# Substitutions in an antibody Fv against a TusA family sulfurtransferase

The surface covered by the antibody Fv was a largely helical face of the target, a sulfurtransferase of the TusA family. It combined nonpolar side chains with several charged ones and extended onto adjoining loops and a strand.

Target sequence: MGEIRVDVRGETCPVPLVEMRKAVKKASPGDIIEIVGTHPASKKEIPMAAHALAIKIISDEQIGDEWKIILQR

Starting Fv: VH: QVQLQQSGPRLVRPSQTLSLTCAISGDSISARGAIWSWIRQSPSRGLEWLGRTFVYGFSWNDYAVSVKSRITVNPDTSRNQFTLQLNSVTPEDTALYYCARHQPTRDSNVILYWGQGTLVTVSS VL: QSALTQPASVSGSPGQSITISCTGTSSDIGLYDYVSWYQQHPDKAPKVLLYDVSKRPSGVSSRFSGSKSGNTASLTISGLQAEDQADYHCSSYTDSLEWVFGGGTKLTVL

Predicted starting complex, target first:
């Protein structure tokens, strides 16, 4: 079980979703993908994309002006 | 209810591009959780999933490995439709082509709405 | 060649129960519980019968049931009726985030 970390803090549309896609493509089944960012629209879009791809959302948290989403491939 | 209406040429010559259109009514192509796919069916290969698109401010496209080098699926939000382009076709691409909408569940999705099917023959 | 293996044909008499198998690998049926079954009558588009192994969409008869063990999923049709004569396709999600299908099973009701 591997871990991929994606840091898109400070980035706006479409960069956070593009980086999520790259991580999803790189990951193997069971790998953990941690995505951290600040863009409010991307916090909504990433969970929608994960759900659409049947990728498990482990956690989805907002801490101050940052968010962290953990996916399992 | 969602309805999918297909259109496009039914005869394509080898080496050319197969192009099909799927018009969506009863829902938006950008509806939350919606995934739009192309699937084909032939006697020799059965049903084959070819690729998908979904649009949430940014289009996301994935293609089956078997056709990845030749396929494009394009959403068109202004016309509420999506297209299939399959390049460099051979007679082995002769098939009944379906567009489809997946209906998401909590942790997966299932193909619930199918277009009427378009038989495309690839022949000289 | 299909990614999932189904028997080419099965037959049964009205009132009987029949089972159609769908065998894959640890990278598809064995990996996820995302197995679907589709019924297809001649000259018609497929119609979903089951998804997520055993769940029925609204409007699908409880005569259709599904299960999975290891790398093999099964569709069971109880109380077989003439209108059940059709092709049946299984599908599964894969470790590559793609959908794959079985080769299809032609059910004949005698």
């Amino acid at each position: 079980m591997g871990e991929i970390r994606v840091d898109v803090r400070g980035e706006t549309c479409p960069v956070p979703l593009v980086e999520m896609r790259k991580a999803v493509k790189k990951a193997s089944p069971g790998d953990i993908i941690e995505i951290v960012g600040t863009h409010p629209a991307s916090k909504k879009e990433i969970p929608m994309a994960a759900h659409a791809l049947a990728i498990k959302i482990i956690s989805d948290e907002q801490i101050g002006d940052e968010w962290k989403i953990i996916l399992q491939r | 209810q969602v309805q999918l209406q297909q259109s496009g040429p039914r005869l394509v010559r080898p080496s050319q591009t197969l192009s099909l259109t799927c018009a969506i009514s009863g829902d938006s192509i950008s509806a939350r959780g919606a995934i739009w796919s192309w699937i084909r069916q032939s006697p020799s290969r059965g049903l084959e999933w070819l690729g998908r698109t979904f649009v949430y401010g940014f289009s996301w496209n994935d293609y089956a490995v078997s056709v990845k080098s030749r396929i494009t699926v394009n959403p068109d939000t202004s016309r509420n439709q999506f297209t299939l382009q399959l390049n460099s076709v051979t007679p082995e691409d002769t098939a009944l082509y379906y567009c489809a909408r997946h209906q998401p569940t909590r942790d997966s999705n299932v193909i619930l709405y199918w277009g009427q099917g378009t038989l495309v023959t690839v022949s000289s | 060649q299909s990614a999932l293996t189904q028997p080419a044909s099965v037959s049964g008499s009205p009132g009987q129960s029949i089972t159609i198998s769908c065998t894959g690998t640890s990278s598809d049926i064995g990996l996820y519980d995302y197995v679907s079954w589709y019924q297809q009558h001649p000259d018609k588009a497929p119609k979903v019968l089951l998804y997520d192994v055993s769940k029925r969409p609204s409007g699908v008869s409880s005569r259709f049931s599904g299960s999975k063990s290891g790398n093999t999923a099964s569709l069971t049709i109880s109380g077989l009726q003439a209108e059940d004569q059709a092709d049946y396709h299984c599908s599964s999600y894969t470790d590559s985030l793609e959908w794959v299908f079985g080769g299809g099973t032609k059910l004949t009701v005698l």

All structures and outcomes described here were computed, and none was measured at the bench. Residues were numbered sequentially along each chain, without an antibody numbering scheme. Each mutant was made from, and compared with, the best design at that point, termed the parent.

## Light-chain L97F

Light-chain L97 in CDR-L3, which rested against target R73, was replaced with phenylalanine. The mutant was predicted to bind far worse and was discarded. It could not be placed reliably on the target, perhaps because a rigid ring did not fit where leucine had.

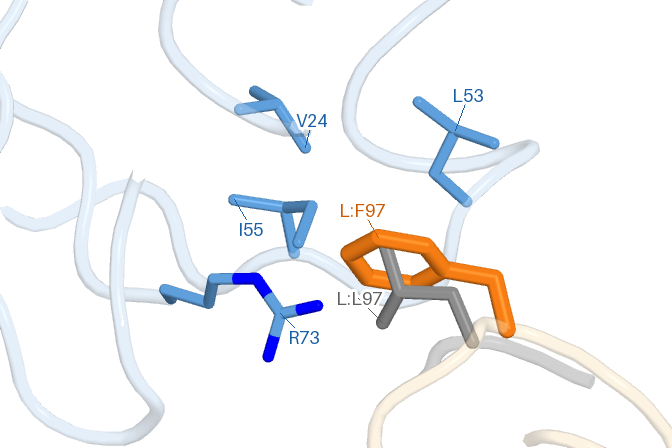
Light-chain L97F, with the old side chain in gray, the new one in orange and target V24, L53, I55 and R73 in blue. Dashes in these pictures mark polar contacts in a single prediction; a bond that most other predictions lack is treated as absent in the text.

## Heavy-chain I35K

Lysine replaced heavy-chain I35, a CDR-H1 residue that touched target A52. When I35K was introduced, predicted binding was severely impaired, and the parent was retained. No dependable binding mode emerged. Burying a charge against alanine, which offers no polar side-chain partner, was a plausible cause.

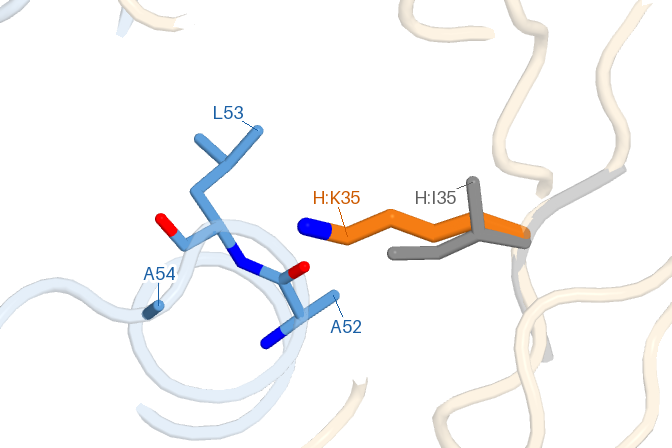
Heavy-chain I35K, superimposed on the parent's pose, with target A52, L53 and A54.

## Heavy-chain G57S

Heavy-chain G57 in CDR-H2 had no consistent contact with the target and was changed to serine. Against the parent, G57S won on predicted binding and was carried forward.

The serine lay against target C13 and P14 and formed backbone and side-chain hydrogen bonds with target E45. Heavy-chain Y56 also gained contact with target L17, and heavy-chain F58 with target R21. A small hydroxyl group paired with the glutamate probably helped to seat the whole loop.

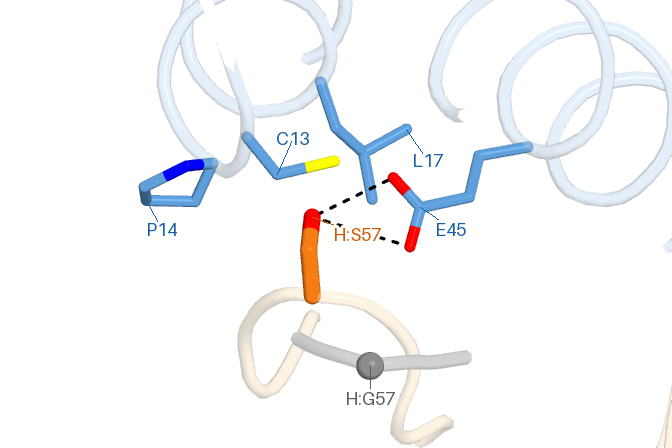
Heavy-chain G57S with target C13, P14, L17 and E45.

## Heavy-chain Y56L

Leucine was substituted for heavy-chain Y56 in CDR-H2, which now contacted target L17, E45, M48 and A49. With Y56L, the modelled association improved, and this mutant became the parent. Leucine touched the same residues, so the contacts alone did not explain the gain. A compact aliphatic side chain may have fitted this mostly nonpolar patch better than a phenol ring.

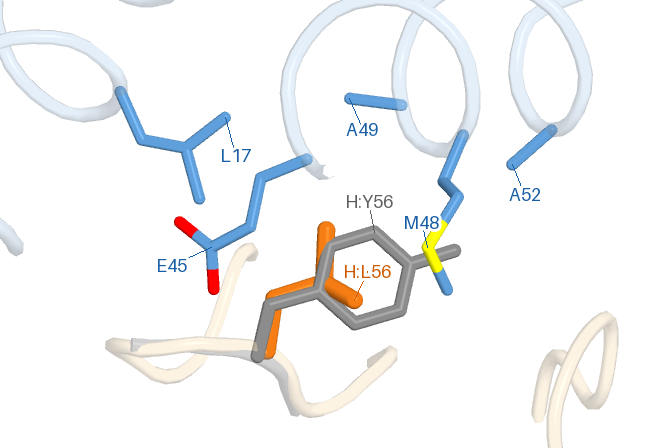
Heavy-chain Y56L with target L17, E45, M48, A49 and A52.

## Heavy-chain W60I

Heavy-chain W60 in CDR-H2 spanned target L17, M20, R21, A49 and L53 before its exchange for isoleucine. The mutant showed much poorer predicted binding and was set aside.

Isoleucine reached only target R21. Heavy-chain F54 lost target L53, and heavy-chain L56 lost target L17 and A49. New contacts of heavy-chain F54 with target M48 and light-chain L31 with target P29 evidently did not compensate. The broad indole ring seemed both to fill the site and to support its neighbours.

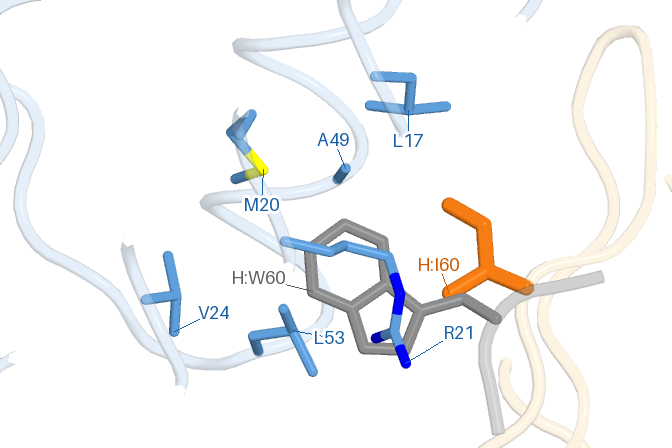
Heavy-chain W60I with target L17, M20, R21, V24, A49 and L53.

## Heavy-chain L56K

Heavy-chain L56, lying against target L17, E45, M48 and A49, was changed to lysine. With L56K, the Fv was expected to bind far less tightly, so leucine stayed.

Lysine kept these contacts except for A49, and light-chain L97 parted from target I55. No salt bridge appeared despite the nearby E45. Together with the tyrosine comparison, this suggested a preference for a compact, uncharged side chain.

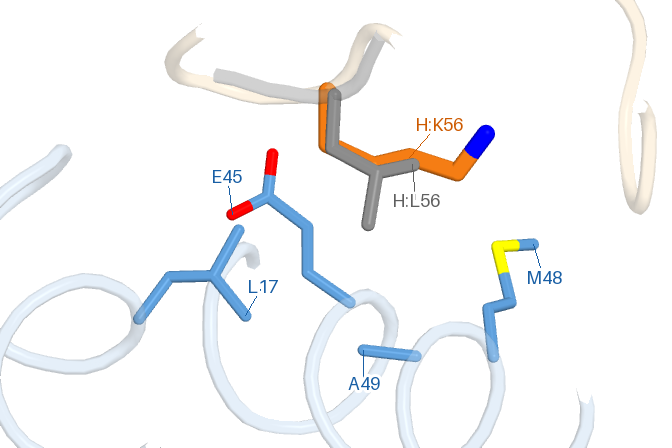
Heavy-chain L56K with target L17, E45, M48 and A49.

## Heavy-chain V110I

Heavy-chain V110 in CDR-H3, which made no persistent target contact, was enlarged to isoleucine. The mutant was predicted to bind about as well as the parent and was not adopted. Isoleucine likewise did not engage the target, which probably explained why the extra carbon mattered little.

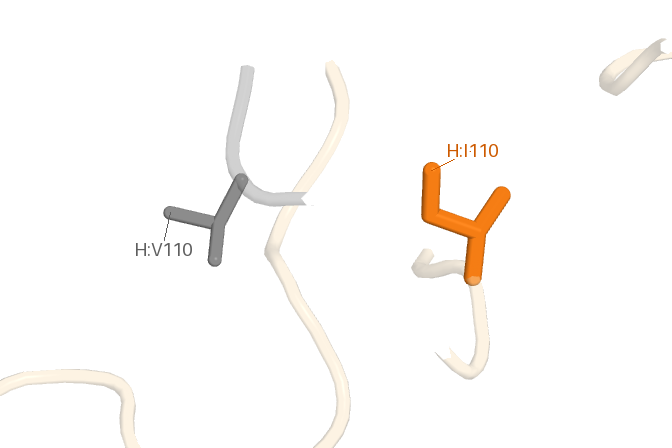
Heavy-chain V110I, with the parent superimposed on the mutant's pose and no target residue near enough to draw.

## Light-chain L97R

Arginine replaced light-chain L97, which in this parent touched target I55 and R73. Once L97R was introduced, the computed verdict was a large impairment, and the parent was kept.

The arginine contacted target V24 but brought its positive charge close to target R73. Heavy-chain F58 lost target P14, and heavy-chain D62 lost its salt bridge to target K25. Repulsion probably contributed, although the result with neutral phenylalanine implied that size or shape mattered too.

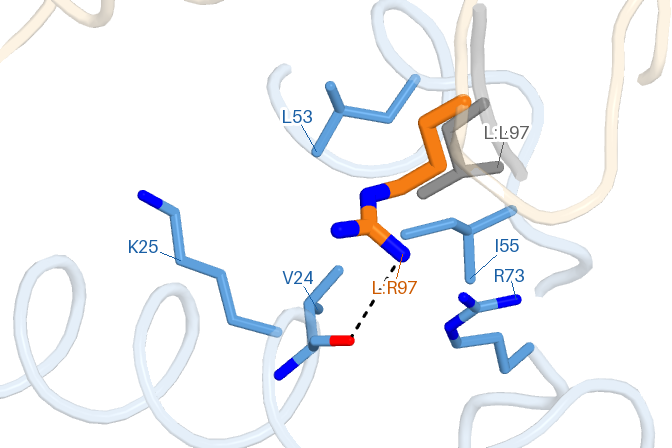
Light-chain L97R with target V24, K25, L53, I55 and R73.

## Heavy-chain W60F

Heavy-chain W60, in contact with target L17, M20, R21, A49 and L53, was replaced with phenylalanine. Against the parent, W60F lost on predicted binding and was dropped.

The smaller ring retained only target L17 and R21. Heavy-chain F54, L56 and S57 lost target L53, A49 and C13, respectively, while light-chain L31 gained target P29. The penalty was milder than with isoleucine, suggesting that a phenyl ring supplied part of the reach of tryptophan.

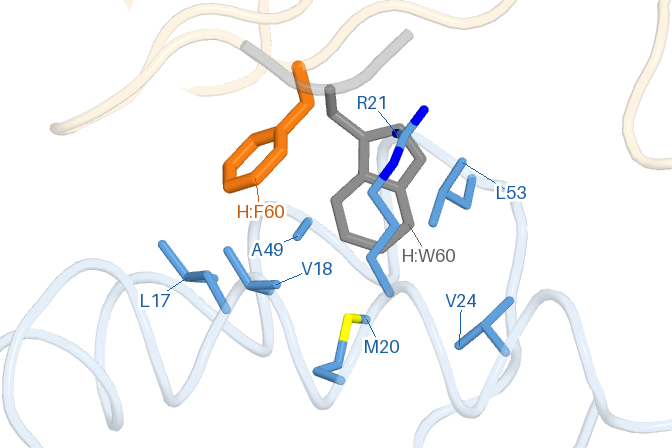
Heavy-chain W60F with target L17, V18, M20, R21, V24, A49 and L53.

## Heavy-chain N109T

Heavy-chain N109 in CDR-H3 lacked a stable target contact and was changed to threonine. With N109T, the association seemed to improve in the prediction, and the mutant became the parent. Threonine only grazed target A52, too little to explain the result. Its branched side chain may have steadied the loop.

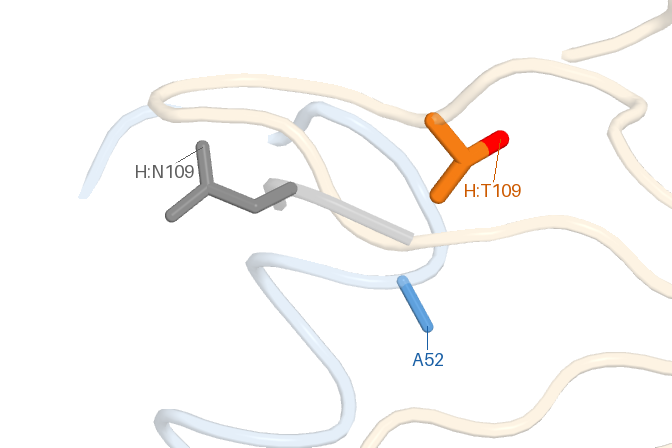
Heavy-chain N109T near target A52, with the parent superimposed on the mutant's pose.

## Heavy-chain S108G

Glycine replaced heavy-chain S108, a CDR-H3 residue in marginal contact with target H51 and A54. The mutant showed poorer computed binding and was not retained.

Glycine brushed only target A54. The backbone hydrogen bond from heavy-chain R106 to target H51 disappeared, as did the contact of heavy-chain F58 with target P14. Greater backbone freedom may have loosened CDR-H3.

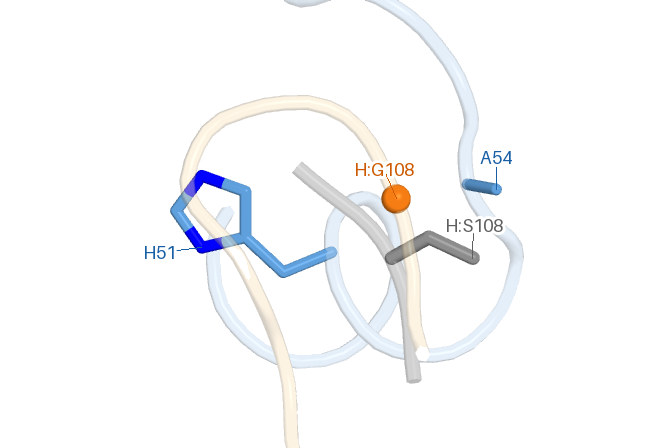
Heavy-chain S108G with target H51 and A54.

## Light-chain W99Y

Light-chain W99 in CDR-L3, which did not consistently touch the target, was changed to tyrosine. With W99Y, the modelled Fv appeared to bind much less tightly, and tryptophan was kept.

Tyrosine made no lasting target contact either, but the Fv shifted on the target and heavy-chain R106 lost its backbone hydrogen bond to target H51. The effect was presumably indirect, with tryptophan supporting the binding loops or the pairing of the two chains.

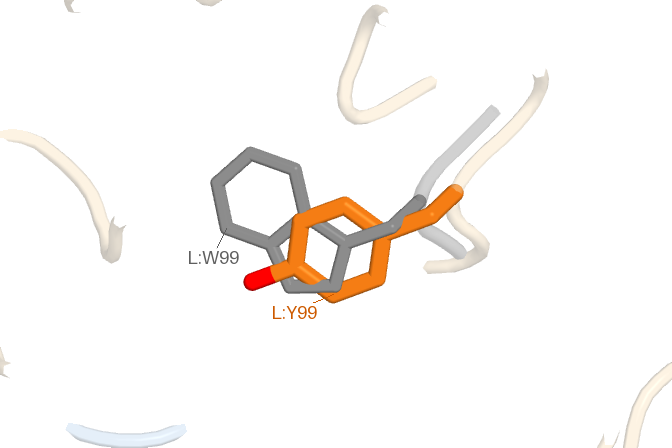
Light-chain W99Y, with no target residue near enough to draw.

## Heavy-chain R106S

Heavy-chain R106 in CDR-H3, hydrogen-bonded through its backbone to target H51, was replaced with serine. The mutant was expected to bind about equally well, and the parent remained in place. Serine preserved the bond, consistent with an interaction that needed only the main chain.

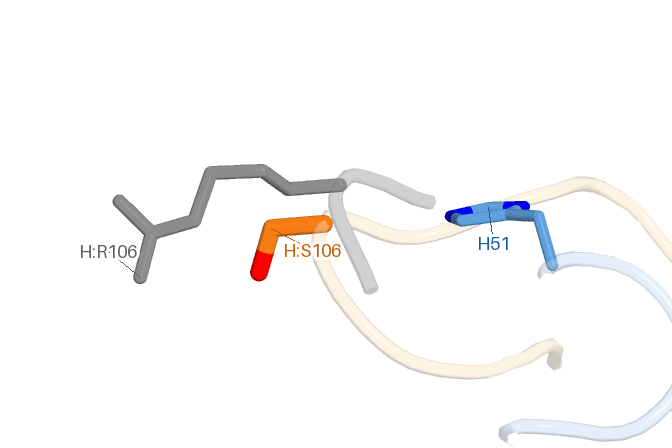
Heavy-chain R106S with target H51.

## Heavy-chain F58I

Isoleucine replaced heavy-chain F58, a CDR-H2 residue covering target P14, L17, V18 and R21. When F58I was introduced, predicted binding was essentially unchanged, and the substitution was not carried forward. Isoleucine covered the same residues, although heavy-chain D62 lost its salt bridge to target R21. Nonpolar bulk apparently sufficed here without an aromatic ring.

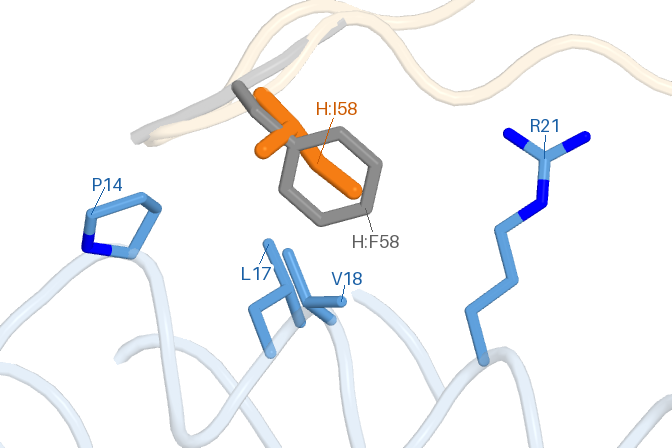
Heavy-chain F58I with target P14, L17, V18 and R21.

## Heavy-chain W60A

Heavy-chain W60 was truncated to alanine, removing the ring that met target L17, M20, R21, A49 and L53. Against the parent, W60A lost heavily on predicted binding and was rejected. No reliable complex was obtained, probably because a methyl group could not fill the space left by the indole.

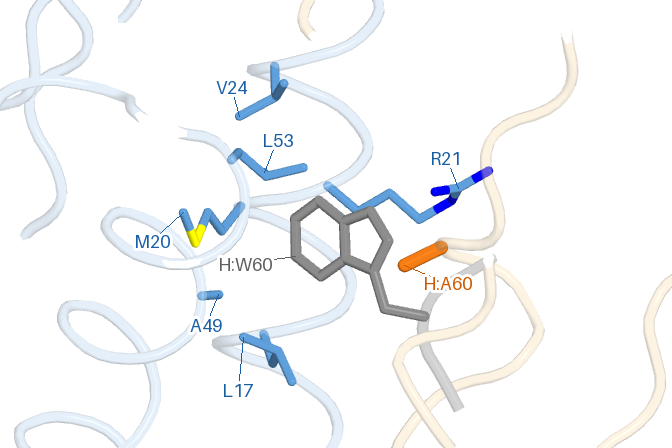
Heavy-chain W60A, superimposed on the parent's pose, with target L17, M20, R21, V24, A49 and L53.

## The final design: heavy-chain Y56L/G57S/N109T

The best design carried heavy-chain Y56L/G57S/N109T and the original light chain. It was predicted to bind far better than the starting Fv, and its interface was modelled with confidence.

Final Fv: VH: QVQLQQSGPRLVRPSQTLSLTCAISGDSISARGAIWSWIRQSPSRGLEWLGRTFVLSFSWNDYAVSVKSRITVNPDTSRNQFTLQLNSVTPEDTALYYCARHQPTRDSTVILYWGQGTLVTVSS VL: QSALTQPASVSGSPGQSITISCTGTSSDIGLYDYVSWYQQHPDKAPKVLLYDVSKRPSGVSSRFSGSKSGNTASLTISGLQAEDQADYHCSSYTDSLEWVFGGGTKLTVL

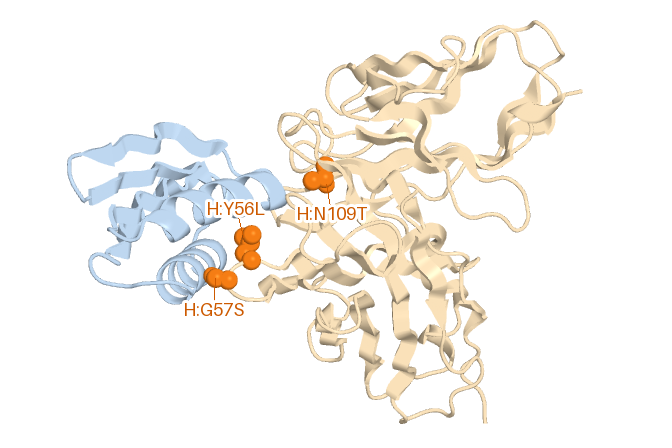
The final complex, with the target in pale blue, the Fv in pale orange and the side chains of heavy-chain Y56L/G57S/N109T as orange spheres.

## What the predictions favored

CDR-H2 carried much of the interface, covering the helical surface around target L17, R21, M48, A49 and L53. In the heavy chain, the predictions favored tryptophan at position 60 over every smaller residue tried, leucine at 56, and serine at 57 to hydrogen-bond with target E45. Position 58 accepted either phenylalanine or isoleucine. Nearby, heavy-chain D62 paired with target R21 and K25, although it was never itself substituted.

CDR-H3 held target H51 through backbone hydrogen bonds. Heavy-chain position 106 tolerated arginine or serine, while serine was preferred at 108 and threonine at 109. In the light chain, the predictions favored leucine at 97, against target I55 and R73, and tryptophan at 99, despite its lack of steady target contact.

The changes to avoid were lysine at heavy-chain 35 or 56, a smaller side chain at heavy-chain 60, glycine at heavy-chain 108, phenylalanine or arginine at light-chain 97, and tyrosine at light-chain 99. Overall, the predictions favored closely fitting nonpolar side chains on the helical face, with a small hydrogen-bond donor beside target E45.